The target was a helix-turn-helix domain-containing protein from Clostridia.

Target sequence: MRTWTKRDPVKNYFPLPNEIYQLGLSHGAIAVYGYLLRIEDRRTYQCHPSYATIGKAVGMSNNTVRKYVQELEERGLIRTERTSIITRDGRKQNGSLLYTILPIQFSIDQFYRRQMDAVDRAKERQRVARRMEQTSV

Starting minibinder: DIEDILEKEYDEKKKEMRKYSKKMEKYYKAVMSGKITYDELEKDKEYKEFLKEFRKFMKELKKLLKLLKLFQ

Backbone model:
């Protein structure tokens, strides 16, 4: 009987966090996040691809990439910073964004805080509804 | 009854979550301010132990939240 490793050794692969599918992210956000993780500098956790570069890699328009980048930042998976470049003729133009990949645990913390806030709001609505029923005389 | 038990457990988990979130915020600020690099944080023994506890707590919290959705 042949035993077969289920995957290649850890060359030419990058890890995706196990928790990524627990955060309620859209499929496109996960695709963009995966590309950013692939290209990050392992020491700084930063990269600076253009929207066009990301879109070419994941099969999306610039506007679609922007939407998913915004989702990732809102959910605490990345931070973005605007950059500027100096053209050859000395003019200042917008550069690509600088991405900082944040530890996934920050997003997990944020996600569950939002879940608990939603529970708290539902409980408050129920308390208000019960009080109104009891005092509707 | 079951709803009272779940509400008490939720309130206890909420207290625990605040403690974890406060500690997580300290790590976040340390990284964002540059006081510690990501590489240093990843290797920090205290942070690794915190993450082990945080993961155990998240599994329990996830179960509780799922149950609460069933009884809403």

All structures and outcomes here were computed by a prediction model, not measured, and real binding may differ.

## Trial 1

The starting design, our first template, received F54->H/K62->R. In its third helix, F54 lay against the target's I108 and D109, and K62 against Y112. Predicted binding was essentially unchanged, so the template stayed. H54 hydrogen-bonded to target D109, and R62 to Q22 and Y112, perhaps offsetting the lost hydrophobic packing.

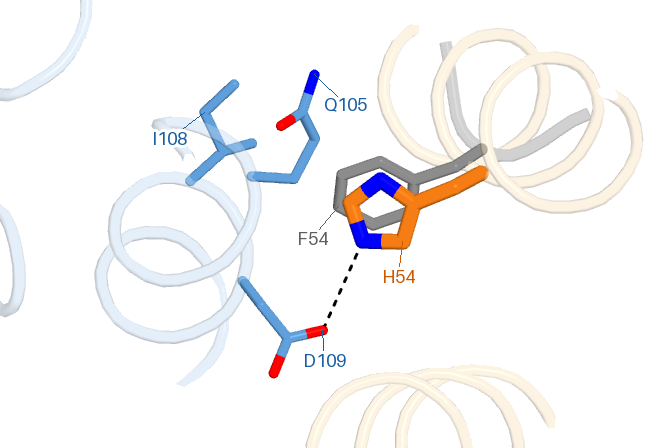
F54->H beside target Q105, I108 and D109, with the old side chain gray, the new one orange and target residues blue. Only one of the repeated predictions is pictured each time, with dashes for its possible hydrogen bonds; the text follows the consensus of the predictions, so the two can differ.

## Trial 2

K13->E/Y27->R altered first-helix residues that only grazed target M116 and F106, respectively. The pair was computed to be highly unfavorable. No reliable pose emerged, and such faint original contacts did not explain why.

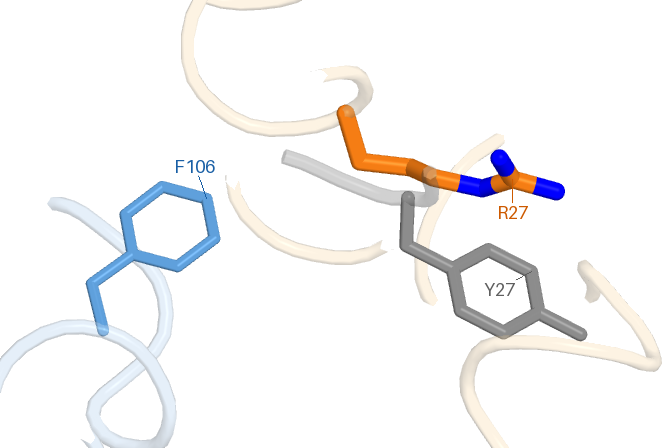
Y27->R near target F106.

## Trial 3

Next came Y10->M/M32->W. Binder Y10 rested on target M116 and V119 and hydrogen-bonded to D120 and the M116 backbone, while M32 touched R79 and L102. Predicted binding was sharply reduced, and the binder could not be placed with confidence. Methionine lacks tyrosine's ring and hydroxyl, though the bulky tryptophan may also have interfered.

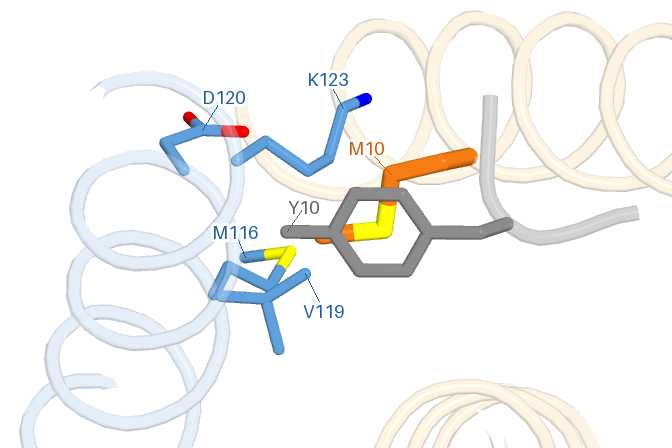
Y10->M with target M116, V119, D120 and K123.

## Trial 4

In K14->F/D39->S, the lysine had leaned on target M116 and formed a salt bridge with D120, while the second-helix aspartate brushed Y45. The variant was far inferior by the score. F14 still met M116 and S39 remained marginal, making the missing salt bridge a plausible cause.

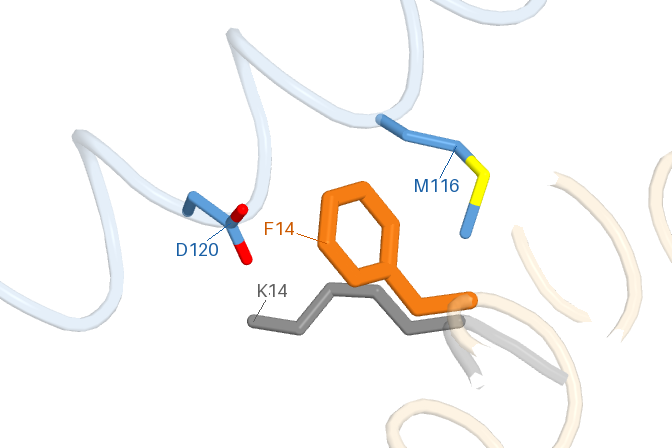
K14->F beside target M116 and D120.

## Trial 5

Y10->T/K62->Y revisited the tyrosine on target M116, V119 and D120, and the lysine on Y112. These mutations were predicted to destabilize the complex greatly, leaving no trustworthy pose. Threonine was probably too short to stand in for tyrosine, but its effect could not be separated from that of Y62.

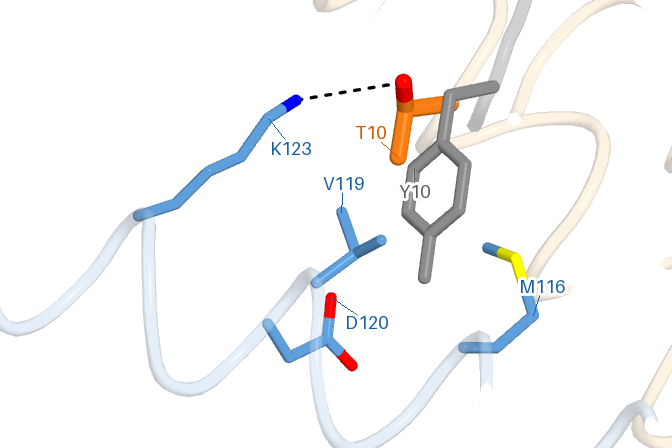
Y10->T with target M116, V119, D120 and K123.

## Trial 6

S21->N/K69->N replaced a first-helix serine that hydrogen-bonded to target D109 and a lysine with no lasting target contact. Predicted binding was reduced. N21 lay against target R113 without the D109 bond, and N69 stayed uninvolved, suggesting that the small serine fitted this spot better.

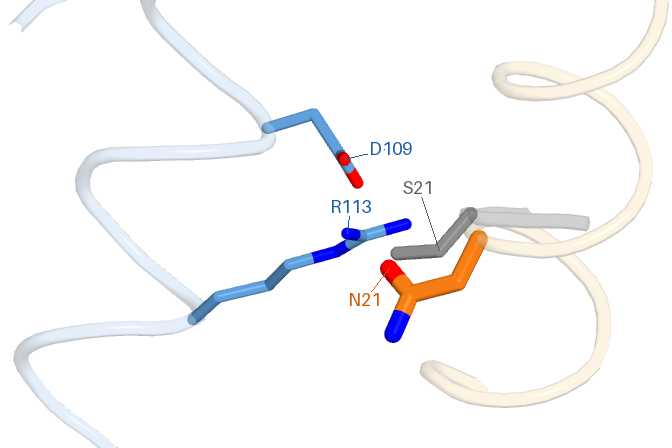
S21->N near target D109 and R113.

## Trial 7

With K13->R/M58->E, the binder changed a lysine at the fringe of target M116 and a methionine covering I108 and Y112. The score hardly moved, and the template was retained. R13 remained peripheral. E58 gave up target I108 but both touched and hydrogen-bonded to Y112, apparently an even trade.

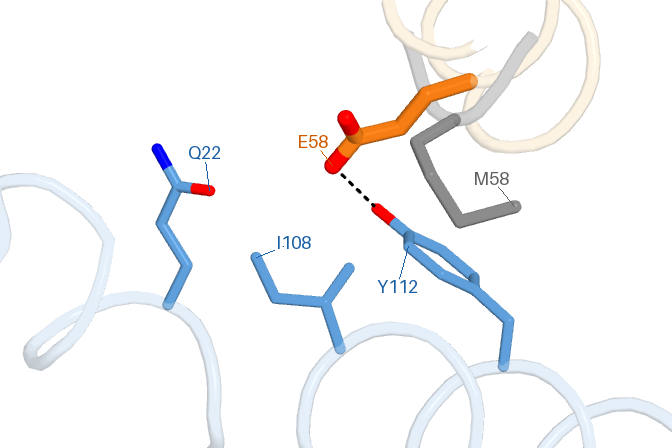
M58->E with target Q22, I108 and Y112.

## Trial 8

D39->Q/L68->A involved the aspartate skimming target Y45 and a leucine without a steady partner. Predicted binding was about the same, and neither mutation was kept. The longer Q39 reached target R43 and Y45 and hydrogen-bonded to the R43 backbone, but contacts on this loop seemed to add little.

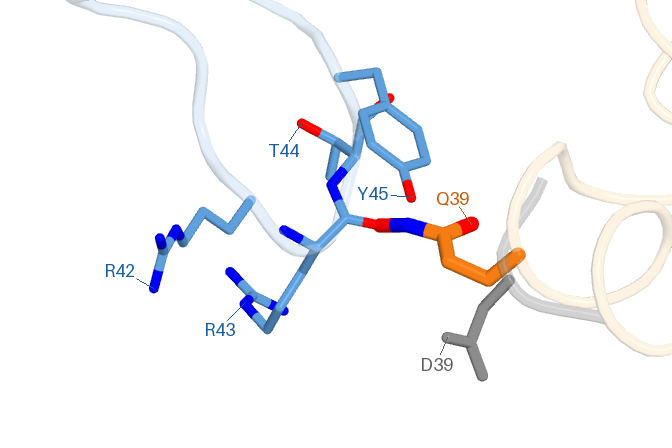
D39->Q alongside target R42, R43, T44 and Y45.

## Trial 9

Then came E25->D/Y47->L. In the first helix, E25 had no stable target contact, and in the third, Y47 lightly touched target P103 and Q105. The pair was expected to enhance affinity and became the template.

D25 formed a salt bridge with target R113, despite sitting near the like-charged D109. L47 made no steady contact, but binder Y27 settled onto target F106, L41 onto P103 and E42 onto Y45, while M32 left L102. The bridge, the repacking or both could have helped.

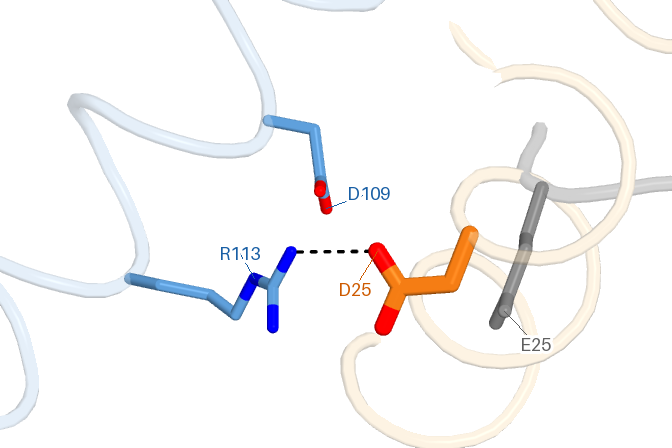
E25->D near target D109 and R113.

## Trial 10

Y10->H/F54->Y changed the ring on target M116, V119 and D120 and the ring on Q105, I108 and D109. Computed binding was greatly reduced. H10 kept a hydrogen bond to target D120 but lost the one to the M116 backbone. Y54 bonded to D109 while releasing Q105 and I108. Thinner packing at both sites may have contributed.

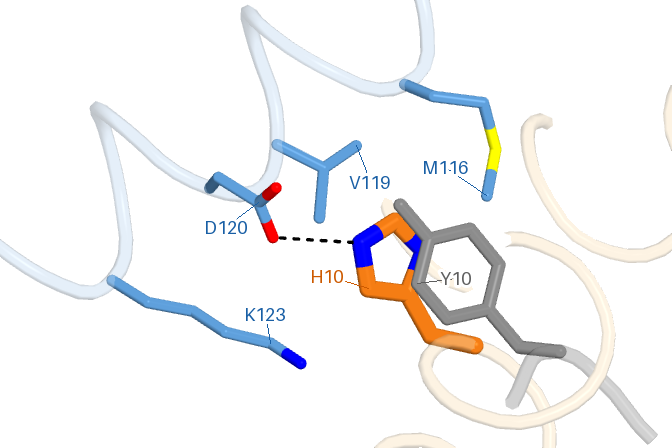
Y10->H with target M116, V119, D120 and K123.

## Trial 11

M17->A/L47->W shortened a first-helix methionine spanning target D109, Y112 and M116, and enlarged the unengaged leucine. Predicted binding was effectively unchanged, so the template stood. A17 retained only M116, whereas W47 lay on target P103 and F106. A loss and a gain may have cancelled.

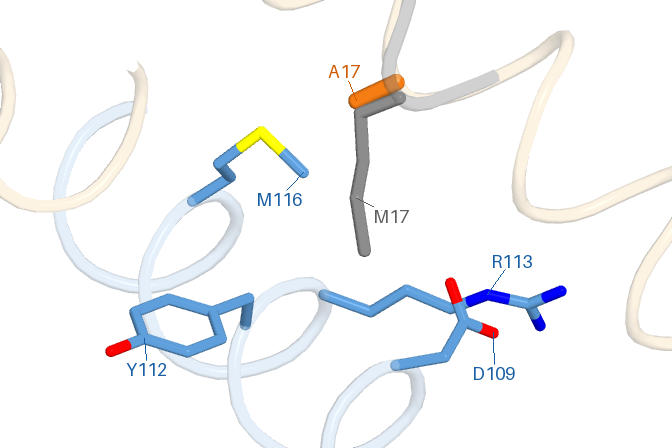
M17->A with target D109, Y112, R113 and M116.

## Trial 12

Before Y38->Q/L51->M, the second-helix tyrosine contacted target Q46 and T100, and the third-helix leucine touched Q105. By the score, this variant was inferior. Q38 shifted to target Y45 and P103, and M51 stayed on Q105. Binder F54 lost Q105 and L65 lost Y112, so looser packing along the third helix was a possible cause.

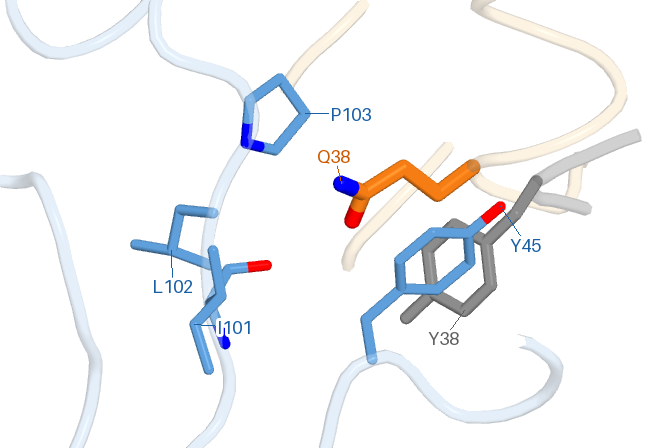
Y38->Q with target Y45, I101, L102 and P103, the old binder superimposed on the new pose.

## Trial 13

Y28->K/Y38->R exchanged two binder tyrosines, one on target F106 and the other on Q46 and T100. The mutations were predicted to stabilize the complex, and both entered the template.

K28 still lay on target F106. R38 stretched across Y45, T100, L102 and P103 and hydrogen-bonded to the I101 backbone, while binder S21 gained a bond to target R113. Arginine combines a long stem for packing with a tip that donates hydrogen bonds, which likely suited this strand and loop, although K28 may have shared the credit.

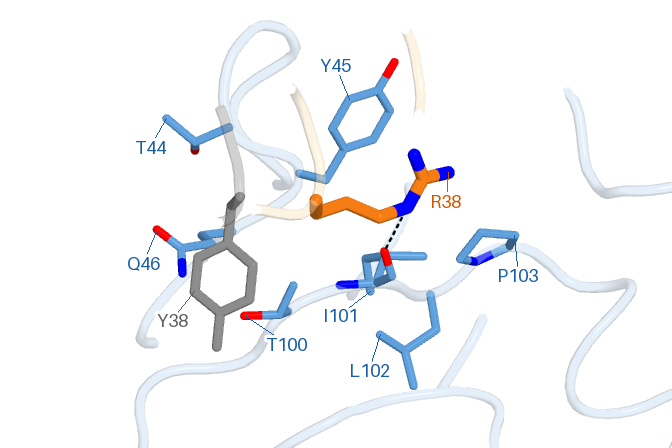
Y38->R with target T44, Y45, Q46, T100, I101, L102 and P103.

## Trial 14

Y10->H/K14->R changed both binder residues that gripped target M116 and D120. They were expected to reduce affinity. R14 preserved the salt bridge, but H10 made neither of tyrosine's hydrogen bonds, and binder E7 lost its bridge to target K123. As before, histidine seemed an incomplete substitute.

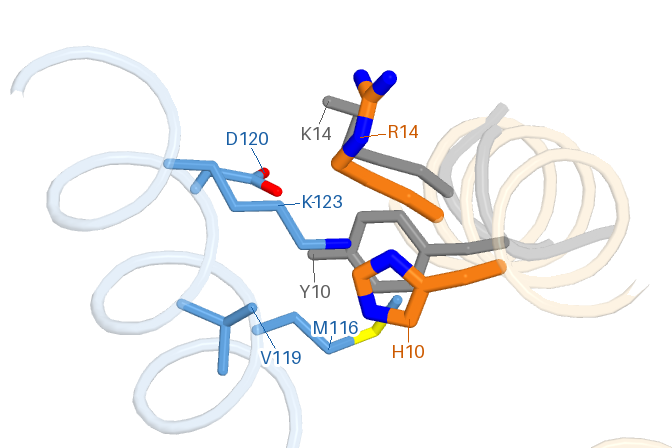
Y10->H/K14->R facing target M116, V119, D120 and K123.

## Trial 15

In S21->W/K62->W, the serine had hydrogen-bonded to target D109 and R113, and the lysine had bonded to Q22 while resting on Y112. Predicted binding was reduced. W21 kept a bond to target D109 and lay on R113 and M116, and W62 moved to Q115. Binder M17 lost target D109 and Y112, suggesting that the large rings disturbed the existing fit.

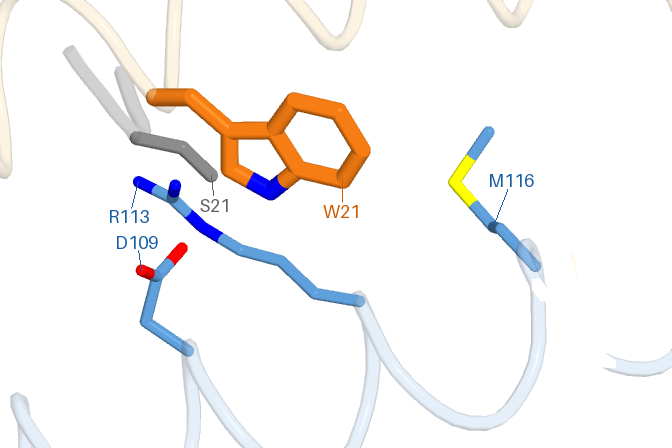
S21->W with target D109, R113 and M116.

## Trial 16

K13->I/V31->W replaced first-helix residues that scarcely reached the target, K13 near M116 and V31 near R79 and L102. The combination was computed to be unfavorable. I13 stayed marginal, while W31 covered target L102, P103 and F106. It may have displaced its neighbors, since binder Y27 lost F106 and R38 lost T100 and L102.

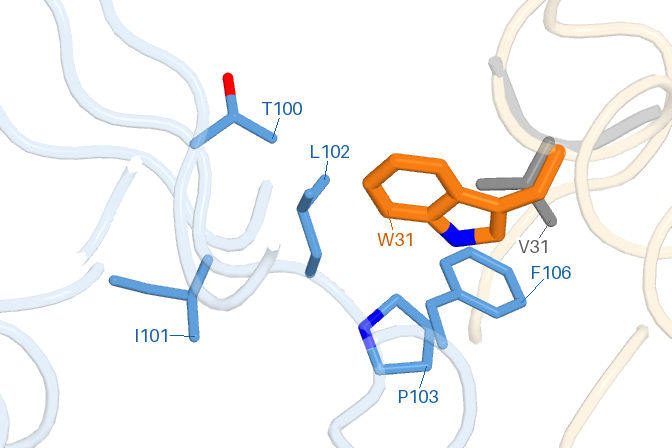
V31->W with target T100, I101, L102, P103 and F106, the old binder superimposed on the new pose.

## Trial 17

E7->L/L47->W changed the first-helix glutamate paired with target K123 and the leucine that still lacked a partner. Predicted binding was improved, and this became the template.

L7 lay against target K123 in place of the salt bridge, and W47 again met P103 and F106. Binder V31 gained F106, M32 regained L102, and R38 added a bond to the L102 backbone while leaving T100. The tryptophan plausibly filled out this hydrophobic patch, this time with M17 intact, but its contribution was not isolated from that of L7.

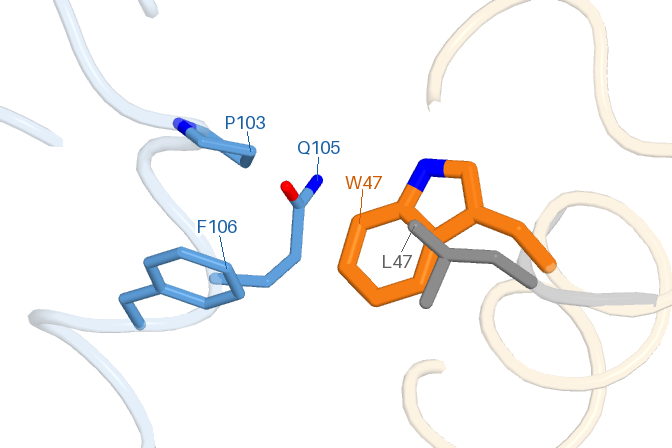
L47->W with target P103, Q105 and F106.

## Trial 18

M32->F/D39->R altered the methionine on target R79 and L102 and the aspartate at the edge of R43 and Y45. The computed effect was neutral, and the template stayed. F32 reproduced methionine's contacts, including a backbone hydrogen bond to target R79. R39 touched R43, where like-charge repulsion may have offset any benefit.

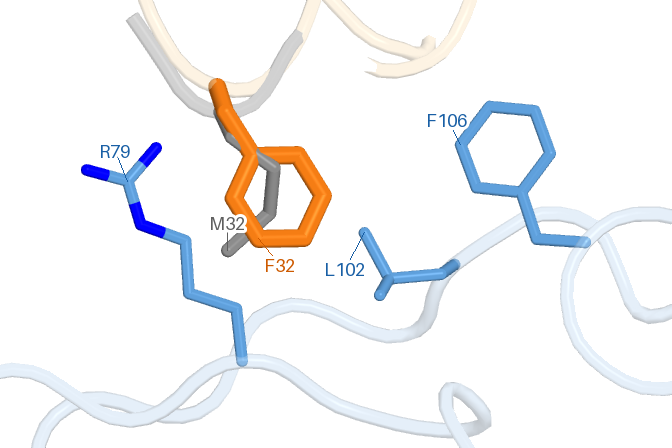
M32->F with target R79, L102 and F106.

## What the predictions favored

The best design came from trial 17 and was far superior to the start by the score. It carried E7->L/E25->D/Y28->K/Y38->R/Y47->W.

Final sequence: DIEDILLKEYDEKKKEMRKYSKKMDKYKKAVMSGKITRDELEKDKEWKEFLKEFRKFMKELKKLLKLLKLFQ

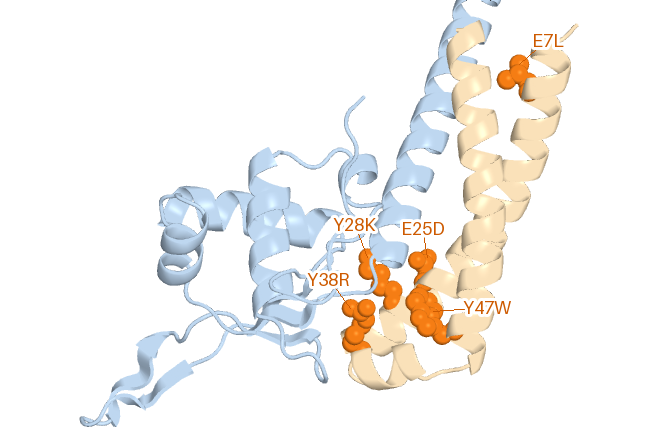
The final complex, with the target pale blue, the binder pale orange and side chains that differ from the start as orange spheres.

Because mutations came in pairs, preferences at single positions remained inferences. Along the target's long helix, the predictions favored binder Y10 for packing and hydrogen bonding at M116 and D120, and K14 for its salt bridge to D120. They favored a small polar S21 at target D109 and R113, with an acidic D25 near R113. Binder M17, M24, F54 and M58 supplied hydrophobic packing, although polar residues that hydrogen-bonded to the target were tolerated at 54 and 58. A long basic residue at 62 suited target Q22 and Y112.

Around target I101 to F106, the predictions favored a long hydrogen-bond donor at binder position 38 and a large aromatic at 47, with Y27, K28 and the modest V31 lining F106.

They argued against replacing binder Y10, removing the charge at 14, enlarging 21 or 31, placing aromatics at 62, or combining E13 with R27. Extra contacts tended to bring no predicted gain when they came at the expense of existing ones.